# Side-chain replacements in a nanobody modelled against an MmcQ/YjbR family protein

A loop phenylalanine, flanked by a proline and a glycine, is the most distinctive residue of the site examined here. It belongs to an MmcQ/YjbR family DNA-binding protein from Porphyromonadaceae, and the sequence used may be one domain of that protein. The binder is a 119-residue nanobody. All structures and binding outcomes below are computed, and none is measured.

Target: MDLETLRSYSLSLPHATEEMPFGEDILVCKVAGKIFIVIWLGEGEPSISLKCDPDYAEELRDRYEGIQPGYHLNKRHWNSVYVDQLPDPLVTKLIRHSWNRVIAGLSRRRRMELQLEPLPE

Starting nanobody: QVQLVESGGGLVQAGGSLRLSCTASGRNFSSDIDAWFRQAPGKEREFLATVRWDDGKTYYMDSVKGRFTISRDKGKNTVYLQMDSLKPEDTAVYYCTAADLSVSGEIYWGQGTQVTVSS

Here is the predicted structure of the unmutated complex.
Amino acid sequence: MDLETLRSYSLSLPHATEEMPFGEDILVCKVAGKIFIVIWLGEGEPSISLKCDPDYAEELRDRYEGIQPGYHLNKRHWNSVYVDQLPDPLVTKLIRHSWNRVIAGLSRRRRMELQLEPLPE
Amino acid sequence: QVQLVESGGGLVQAGGSLRLSCTASGRNFSSDIDAWFRQAPGKEREFLATVRWDDGKTYYMDSVKGRFTISRDKGKNTVYLQMDSLKPEDTAVYYCTAADLSVSGEIYWGQGTQVTVSS
Repeated sequence: MDLETLRSYSLSLPHATEEMPFGEDILVCKVAGKIFIVIWLGEGEPSISLKCDPDYAEELRDRYEGIQPGYHLNKRHWNSVYVDQLPDPLVTKLIRHSWNRVIAGLSRRRRMELQLEPLPE
Repeated sequence: QVQLVESGGGLVQAGGSLRLSCTASGRNFSSDIDAWFRQAPGKEREFLATVRWDDGKTYYMDSVKGRFTISRDKGKNTVYLQMDSLKPEDTAVYYCTAADLSVSGEIYWGQGTQVTVSS
């Protein structure tokens, strides 16, 4: 999956916005002010960071070489995903999962204000 | 509550060097992405440099590439900007930013430190 397709798909999710708070080589997409995907746009192997249920994250890391833990030992909730090592349908599923995990962490008031409902994974 | 605090700014002559520090206050904070910005009087905030720590990928704006280096001390939860060959046009307030992609996924900004380069 190429970088433009990753960007376009991420922005198609409800209330998704983008910004570049870390320069032109890092794209951040948010929902309700919270990051749900970080896309590395620079040269090298394409990678993204996605939020994930901790048990599911461990299962994914065990099953796929292209899914690795984040940099710190205590970051159970985020995976580094090397998108060219994975089927595109899995990548889009994991993006939806990340969006769902982020909205699940919002207050009930915030979810109601934005009318946010979980996406099918 | 996490706060980023910049330090190491000051007055330096053209051609000189400074090392800026950005220290995060807060227990369990550990940045995944760090960046430096600056803002000169009457100008918009300008991106300078970034690093993603999980793979060490960096990016520098052309205006500072080769003169500025981003680094960190993991044990001190501190990110540095080494600034060499300083020019008067580098005069600005310098800001750090960081993202901790743990549970919150939030982006933090420091309050800034002044760097003044005299000719």

Numbering is sequential along each chain and follows no antibody scheme. In the starting model, nanobody Ile33, Ala35, Phe47, Thr50, Ala99 and Ile107 gather around that phenylalanine, target Phe22. Of the nanobody's three binding loops, CDR1 and CDR2 reach target His72 and Trp40, respectively, while CDR3 runs past target Lys34, Ile35 and Trp78.

Every replacement is in the nanobody. Each variant is compared with its parent, the best design up to that point.

## 1. Lys57→Thr and Ile107→Pro

This pair of replacements ranks worse than the starting design. In CDR2, Lys57 lies against target Trp40, whereas threonine finds no lasting partner. In CDR3, Ile107 touches target Pro21, Phe22 and Ile35, and proline keeps only Phe22.

The nanobody also repositions, separating its Phe37 from target Pro21 and its Leu101 from target Trp78. Lost nonpolar contact is a plausible cause, but the effects of the two replacements cannot be separated.

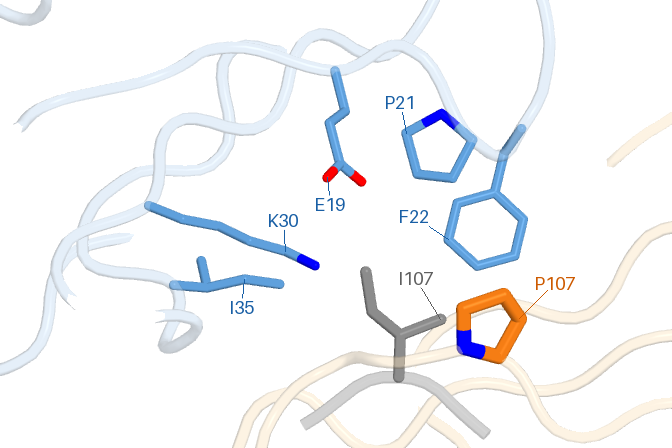
Ile107→Pro near target Pro21, Phe22 and Ile35, with the old side chain gray, the new one orange and target residues blue. Here and below, any dashes link polar atoms that lie close in one sampled model; the discussion ignores those that don't recur across predictions.

## 2. Asp55→Tyr

Predicted binding is essentially unchanged by Asp55→Tyr. The CDR2 aspartate has no stable contact with the target, while the tyrosine reaches target Tyr82. An added aromatic contact evidently need not bring an advantage, and the starting design remains the parent.

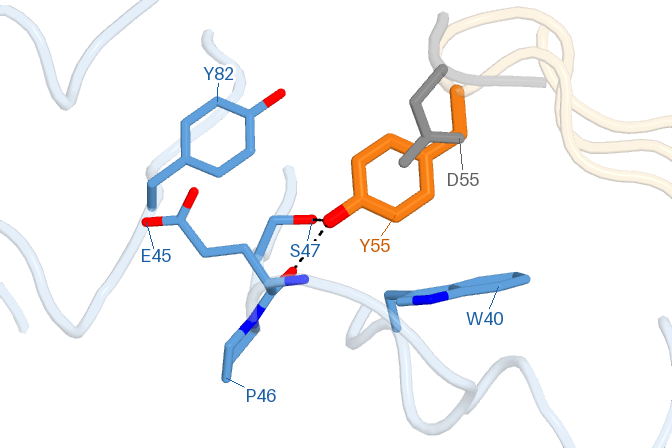
Asp55→Tyr with target Trp40, Ser47 and Tyr82.

## 3. Lys57→Gly and Ile107→Ala

Together, Lys57→Gly and Ile107→Ala rank far worse. No reliable placement of the nanobody emerges, so the new contacts cannot be described. Glycine removes the side chain that meets target Trp40, and alanine leaves little of the one that spans target Pro21, Phe22 and Ile35. As in variant 1, the result suggests that at least one of the original side chains supports the starting interface.

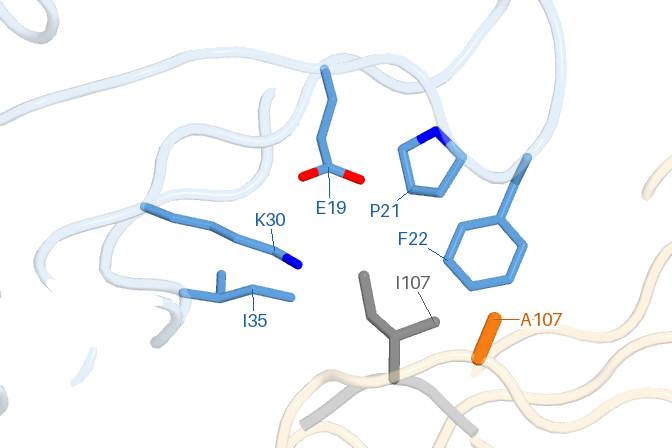
Ile107→Ala with target Pro21, Phe22 and Ile35.

## 4. Ser104→Ala

Ser104→Ala is predicted to be harmless, though it offers no gain and is not kept. This CDR3 serine only grazes target Lys34, and alanine is similarly marginal to target Lys34 and Lys51. The hydroxyl appears to contribute little.

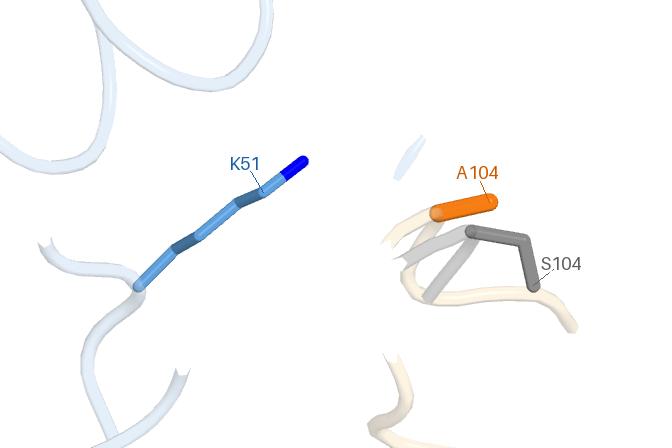
Ser104→Ala beside target Lys51.

## 5. Gly105→Ala

With Gly105→Ala, the nanobody is predicted to bind more tightly. The CDR3 glycine forms a main-chain hydrogen bond with the backbone of target Ile35. Alanine preserves it and adds contact with target Lys34 and Ile35. Elsewhere, the backbone of nanobody Ser104 gains a hydrogen bond to target Lys34, and nanobody Thr97 meets target Phe22.

The methyl group probably fills a small space against the target strand, and it may also limit the loop's flexibility. This variant becomes the parent.

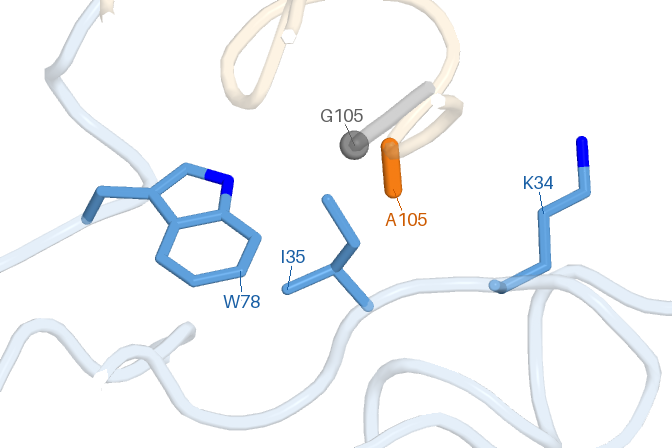
Gly105→Ala with target Lys34, Ile35 and Trp78.

## 6. Ser30→Tyr

The Ser30→Tyr variant ranks level with its parent. In CDR1, a hydrogen bond from serine to target His72 gives way to tyrosine resting against the same histidine, while nanobody Ala105 loses touch with target Lys34. The exchange seems roughly even, and serine is retained.

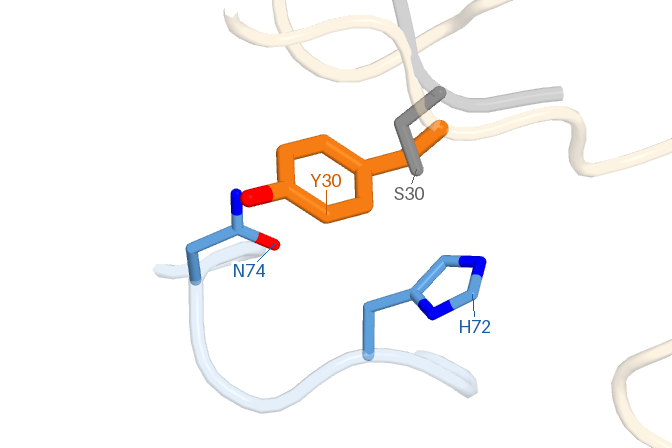
Ser30→Tyr with target His72 and Asn74.

## 7. Asp34→Ser and Arg52→Phe

Predicted binding is greatly improved when Asp34→Ser and Arg52→Phe are combined. Nanobody position 34, in CDR1, only brushes target Phe22 with either side chain. In CDR2, Arg52 lies against target Trp40 and hydrogen-bonds to target Ser47. Phenylalanine gives up that bond but contacts target Ile26, Trp40 and His72, a largely nonpolar and aromatic surface that suits an uncharged ring.

The nanobody settles into a new position, in which its Thr50 hydrogen-bonds to the backbone of target Phe22 and its Asp54 touches and hydrogen-bonds to target His72. It relinquishes the links from its Ser30 to target His72, its Ile33 to target Ile26 and its Leu101 to target Val38.

The phenylalanine provides the more visible explanation, but removing the charge at position 34 could also matter, and neither replacement is tested alone. Both are carried forward.

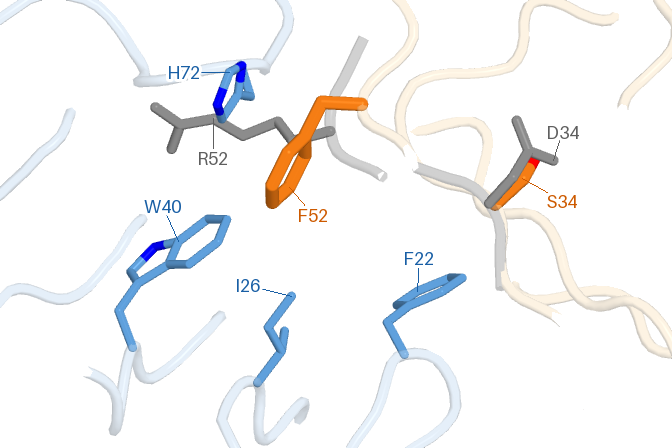
Arg52→Phe and Asp34→Ser with target Phe22, Ile26, Trp40 and His72, the old binder being superimposed on the new pose.

## 8. Ile33→Met

Ile33→Met leaves predicted binding about where it was. Methionine takes over the CDR1 isoleucine's contact with target Phe22, although nanobody Thr97 loses its hydrogen bond to the backbone of target Pro21. A flexible hydrophobic side chain appears to serve here as well as the branched one. The parent keeps Ile33.

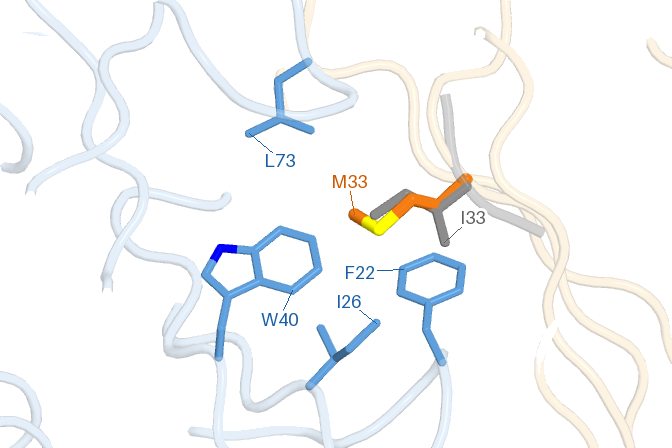
Ile33→Met among target Phe22, Ile26, Trp40 and Leu73.

## 9. Thr97→Ile

No appreciable change in rank follows Thr97→Ile. Both side chains, at the base of CDR3, contact target Pro21 and Phe22, but isoleucine lacks the hydroxyl that bonds to the Pro21 backbone. Framework Trp109 of the nanobody also loses its hydrogen bond to target Glu19 and its contact with Pro21. The extra nonpolar surface may offset these losses, or they may matter little. Threonine stays.

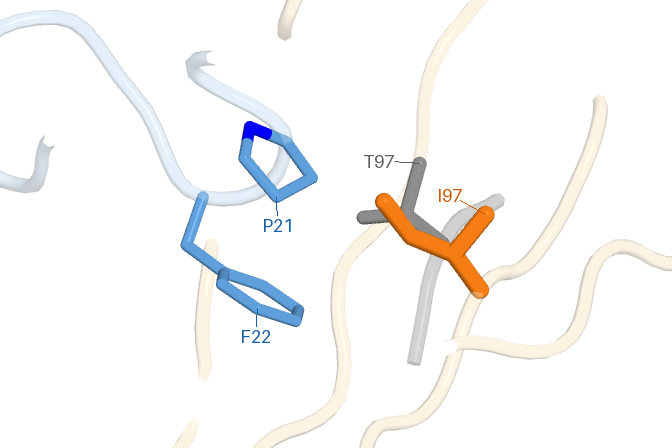
Thr97→Ile beside target Pro21 and Phe22.

## 10. Ser104→Asn

Predicted binding is unchanged with Ser104→Asn, which is not adopted. Both residues hydrogen-bond to target Lys34 through their own main chain. An interaction that needs no particular side chain is consistent with the earlier tolerance of alanine here.

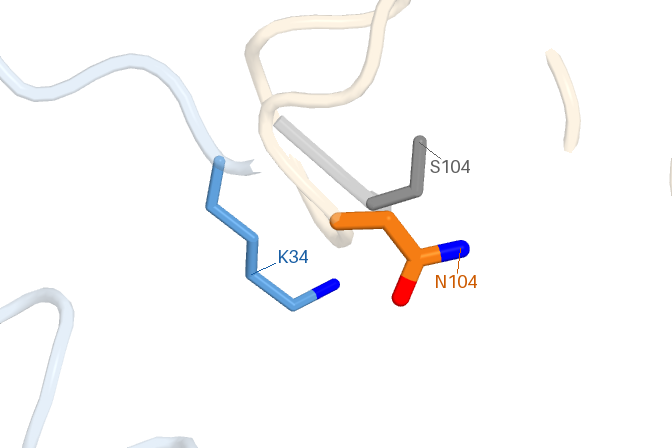
Ser104→Asn beside target Lys34.

## 11. Ile33→Asp and Thr50→Val

The combination of Ile33→Asp and Thr50→Val is predicted to be very harmful. The model yields no trustworthy arrangement of the complex. In the parent, Ile33 rests against the ring of target Phe22 and Thr50 hydrogen-bonds to its backbone. Aspartate would bring a charge next to that ring, while valine resembles threonine in shape but has no hydroxyl. Either could account for the loss.

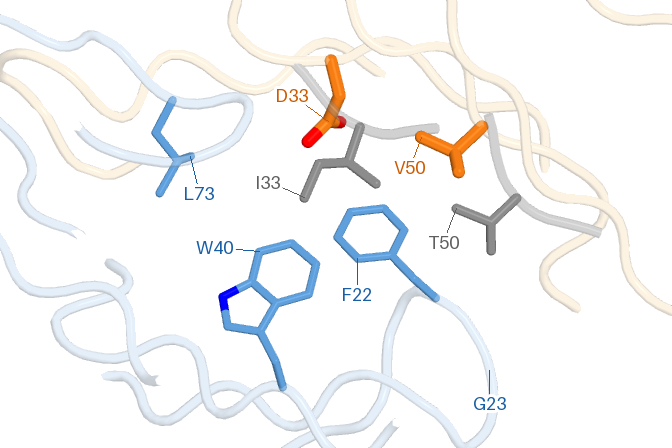
Ile33→Asp and Thr50→Val with target Phe22, Gly23, Trp40 and Leu73.

## 12. Ile33→Pro

On its own, Ile33→Pro ranks far worse than the parent. Proline still touches target Phe22, so the contacts do not explain the drop. Its ring restricts the main chain and removes an amide hydrogen, which may disturb CDR1 in a way that methionine does not.

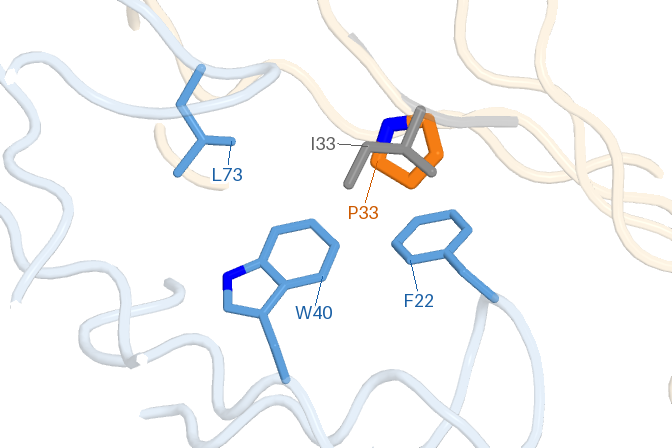
Ile33→Pro with target Phe22, Trp40 and Leu73.

## 13. Asp32→Tyr

Asp32→Tyr is predicted to be helpful. The CDR1 aspartate makes only glancing contact with target His72, Leu73 and Asn74. Tyrosine lies against Leu73 and Asn74 and hydrogen-bonds to the latter, pairing a broad ring with a polar group on a loop of mixed character.

CDR3 also engages more fully. Nanobody Leu101 gains a backbone-to-backbone hydrogen bond with target Asn74, the main chain of nanobody Ser102 bonds to target Trp78, and nanobody Val103 meets target His77. The benefit may therefore extend across both binder loops. This variant becomes the parent.

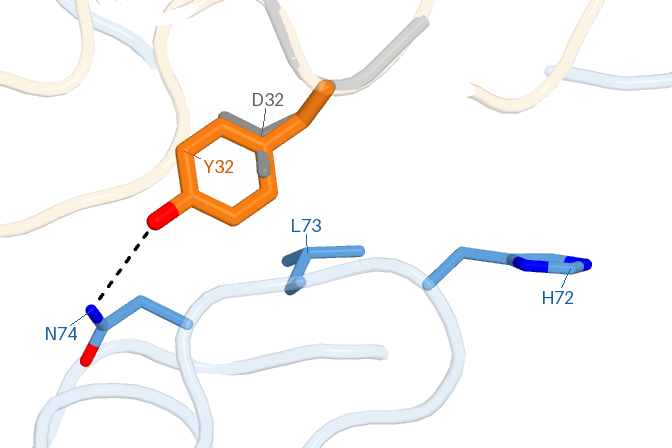
Asp32→Tyr with target His72, Leu73 and Asn74.

## 14. Ser102→Val

Predicted binding is sharply reduced by Ser102→Val. The CDR3 serine sits against target Asn74 and bonds through its backbone to target Trp78, whereas valine merely skims target Asn74 and His77. Nanobody Leu101 loses its main-chain bond with Asn74, and nanobody Val103 parts from His77. A new contact between nanobody Thr50 and target Phe22 does not compensate.

The branched, nonpolar valine probably prevents this stretch of CDR3 from seating closely, so a residue that bonds through its backbone can still depend on its side chain.

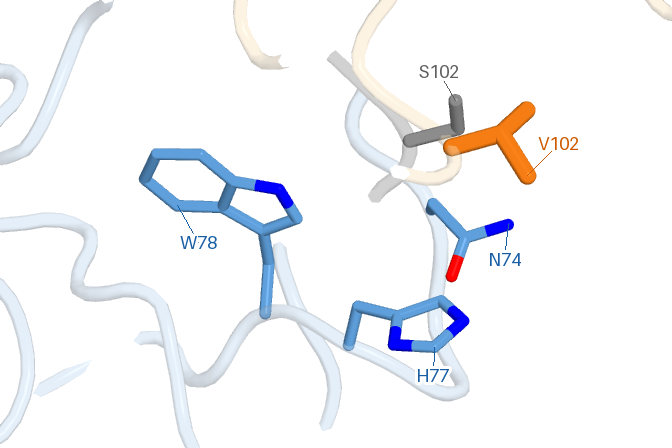
Ser102→Val with target Asn74, His77 and Trp78.

## 15. Ile33→Asn and Thr50→His

A variant carrying Ile33→Asn and Thr50→His is predicted to bind much more weakly. Asparagine remains against target Phe22 but offers it a polar surface. Histidine lacks the threonine's hydrogen bond to the Phe22 backbone and makes only faint contact with target Phe22 and Ile26.

Nanobody Tyr32 leaves target Asn74 for Phe22 and His72, and nanobody Leu101 also loses its bond to Asn74, while nanobody Ile107 picks up target Glu19. A poorer fit around Phe22 seems to spread to the Asn74 loop, although the replacement responsible is unresolved.

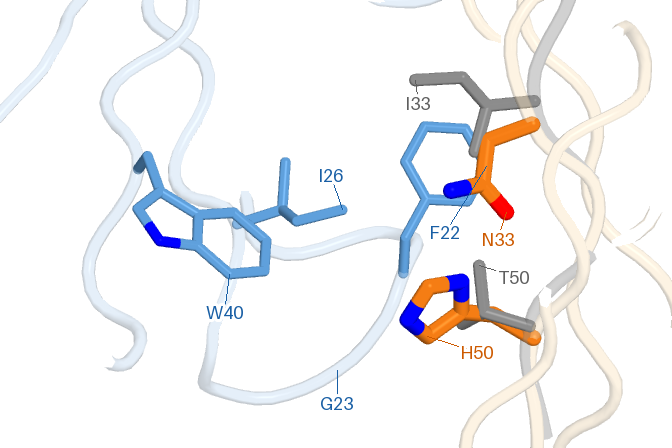
Ile33→Asn and Thr50→His with target Phe22, Gly23, Ile26 and Trp40.

## 16. Val103→Thr

Val103→Thr ranks about the same as the parent and is not kept. The similarly shaped threonine maintains this CDR3 position's main-chain hydrogen bond to target Lys51 and its contact with target His77, although nanobody Ser102 no longer rests against target Asn74. Added polarity appears acceptable beside these polar target residues.

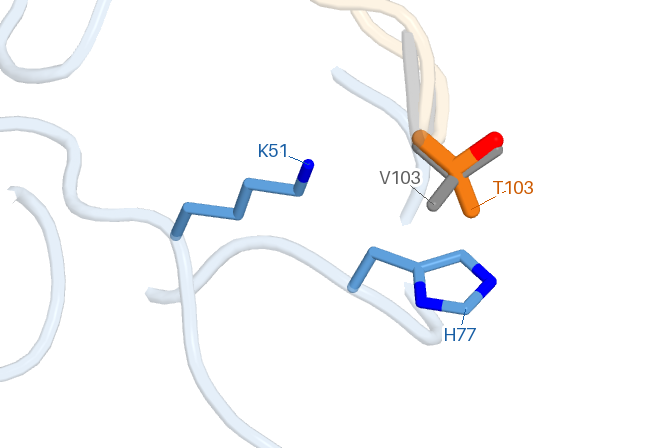
Val103→Thr with target Lys51 and His77.

## 17. Ala35→Leu and Thr50→Asn

Replacing both Ala35 with Leu and Thr50 with Asn ranks far worse. Leucine, in CDR1, still contacts target Phe22, and asparagine still hydrogen-bonds to its backbone, but the nanobody as a whole moves. Its Tyr32 loses target Leu73 and Asn74, including the hydrogen bond. New contacts from nanobody Ser31, Tyr59 and Met61 to target Leu73, Asp25 and Glu24, respectively, do not make up the difference.

Larger side chains may crowd Phe22 and displace the binder, but neither replacement can be singled out.

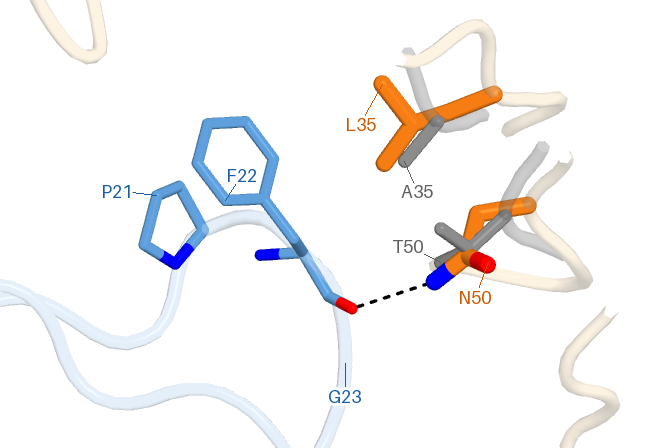
Ala35→Leu and Thr50→Asn with target Pro21, Phe22 and Gly23.

## The resulting design

Variant 13 is the best overall. It carries Asp32→Tyr, Asp34→Ser, Arg52→Phe and Gly105→Ala, ranks far better than the starting nanobody, and has a confidently predicted interface.

Final nanobody: QVQLVESGGGLVQAGGSLRLSCTASGRNFSSYISAWFRQAPGKEREFLATVFWDDGKTYYMDSVKGRFTISRDKGKNTVYLQMDSLKPEDTAVYYCTAADLSVSAEIYWGQGTQVTVSS

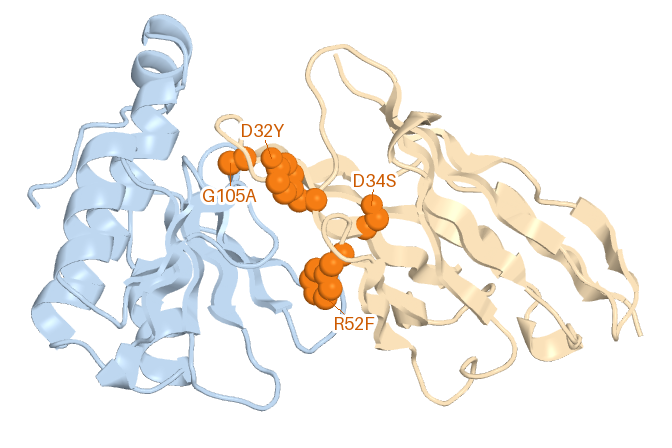
The whole final complex, with the target pale blue, the binder pale orange and side chains that differ from the start shown as orange spheres.

## What the predictions favor against this target

The predictions favor a close, mostly nonpolar enclosure for target Pro21 and Phe22, supplied by nanobody Ile33, Ala35, Phe37, Phe47, Ala99 and Ile107, with Thr50 bonding to the Phe22 backbone. Nanobody position 33 accepts isoleucine or methionine, and position 97 threonine or isoleucine.

Aromatic side chains are favored at two neighboring patches. Nanobody Phe52, introduced together with Ser34, meets target Ile26, Trp40 and His72, and nanobody Tyr32 covers target Leu73 and Asn74. Tyrosine at binder position 30 or 55 brings no predicted gain.

In CDR3, the models favor main-chain hydrogen bonds to target Lys34, Ile35, Lys51, Asn74 and Trp78. These are accompanied by hydrophobic Leu101, small Ser102 and Ala105, and a salt bridge from nanobody Glu106 to target Lys34. Binder positions 103 and 104 tolerate the modest changes tried.

The clearest replacements to avoid in the nanobody are proline at 33 and valine at 102. Paired variants also argue against polar residues at 33, enlarging Ala35, replacing Thr50, and shortening Lys57 and Ile107, although the individual cost of each remains uncertain.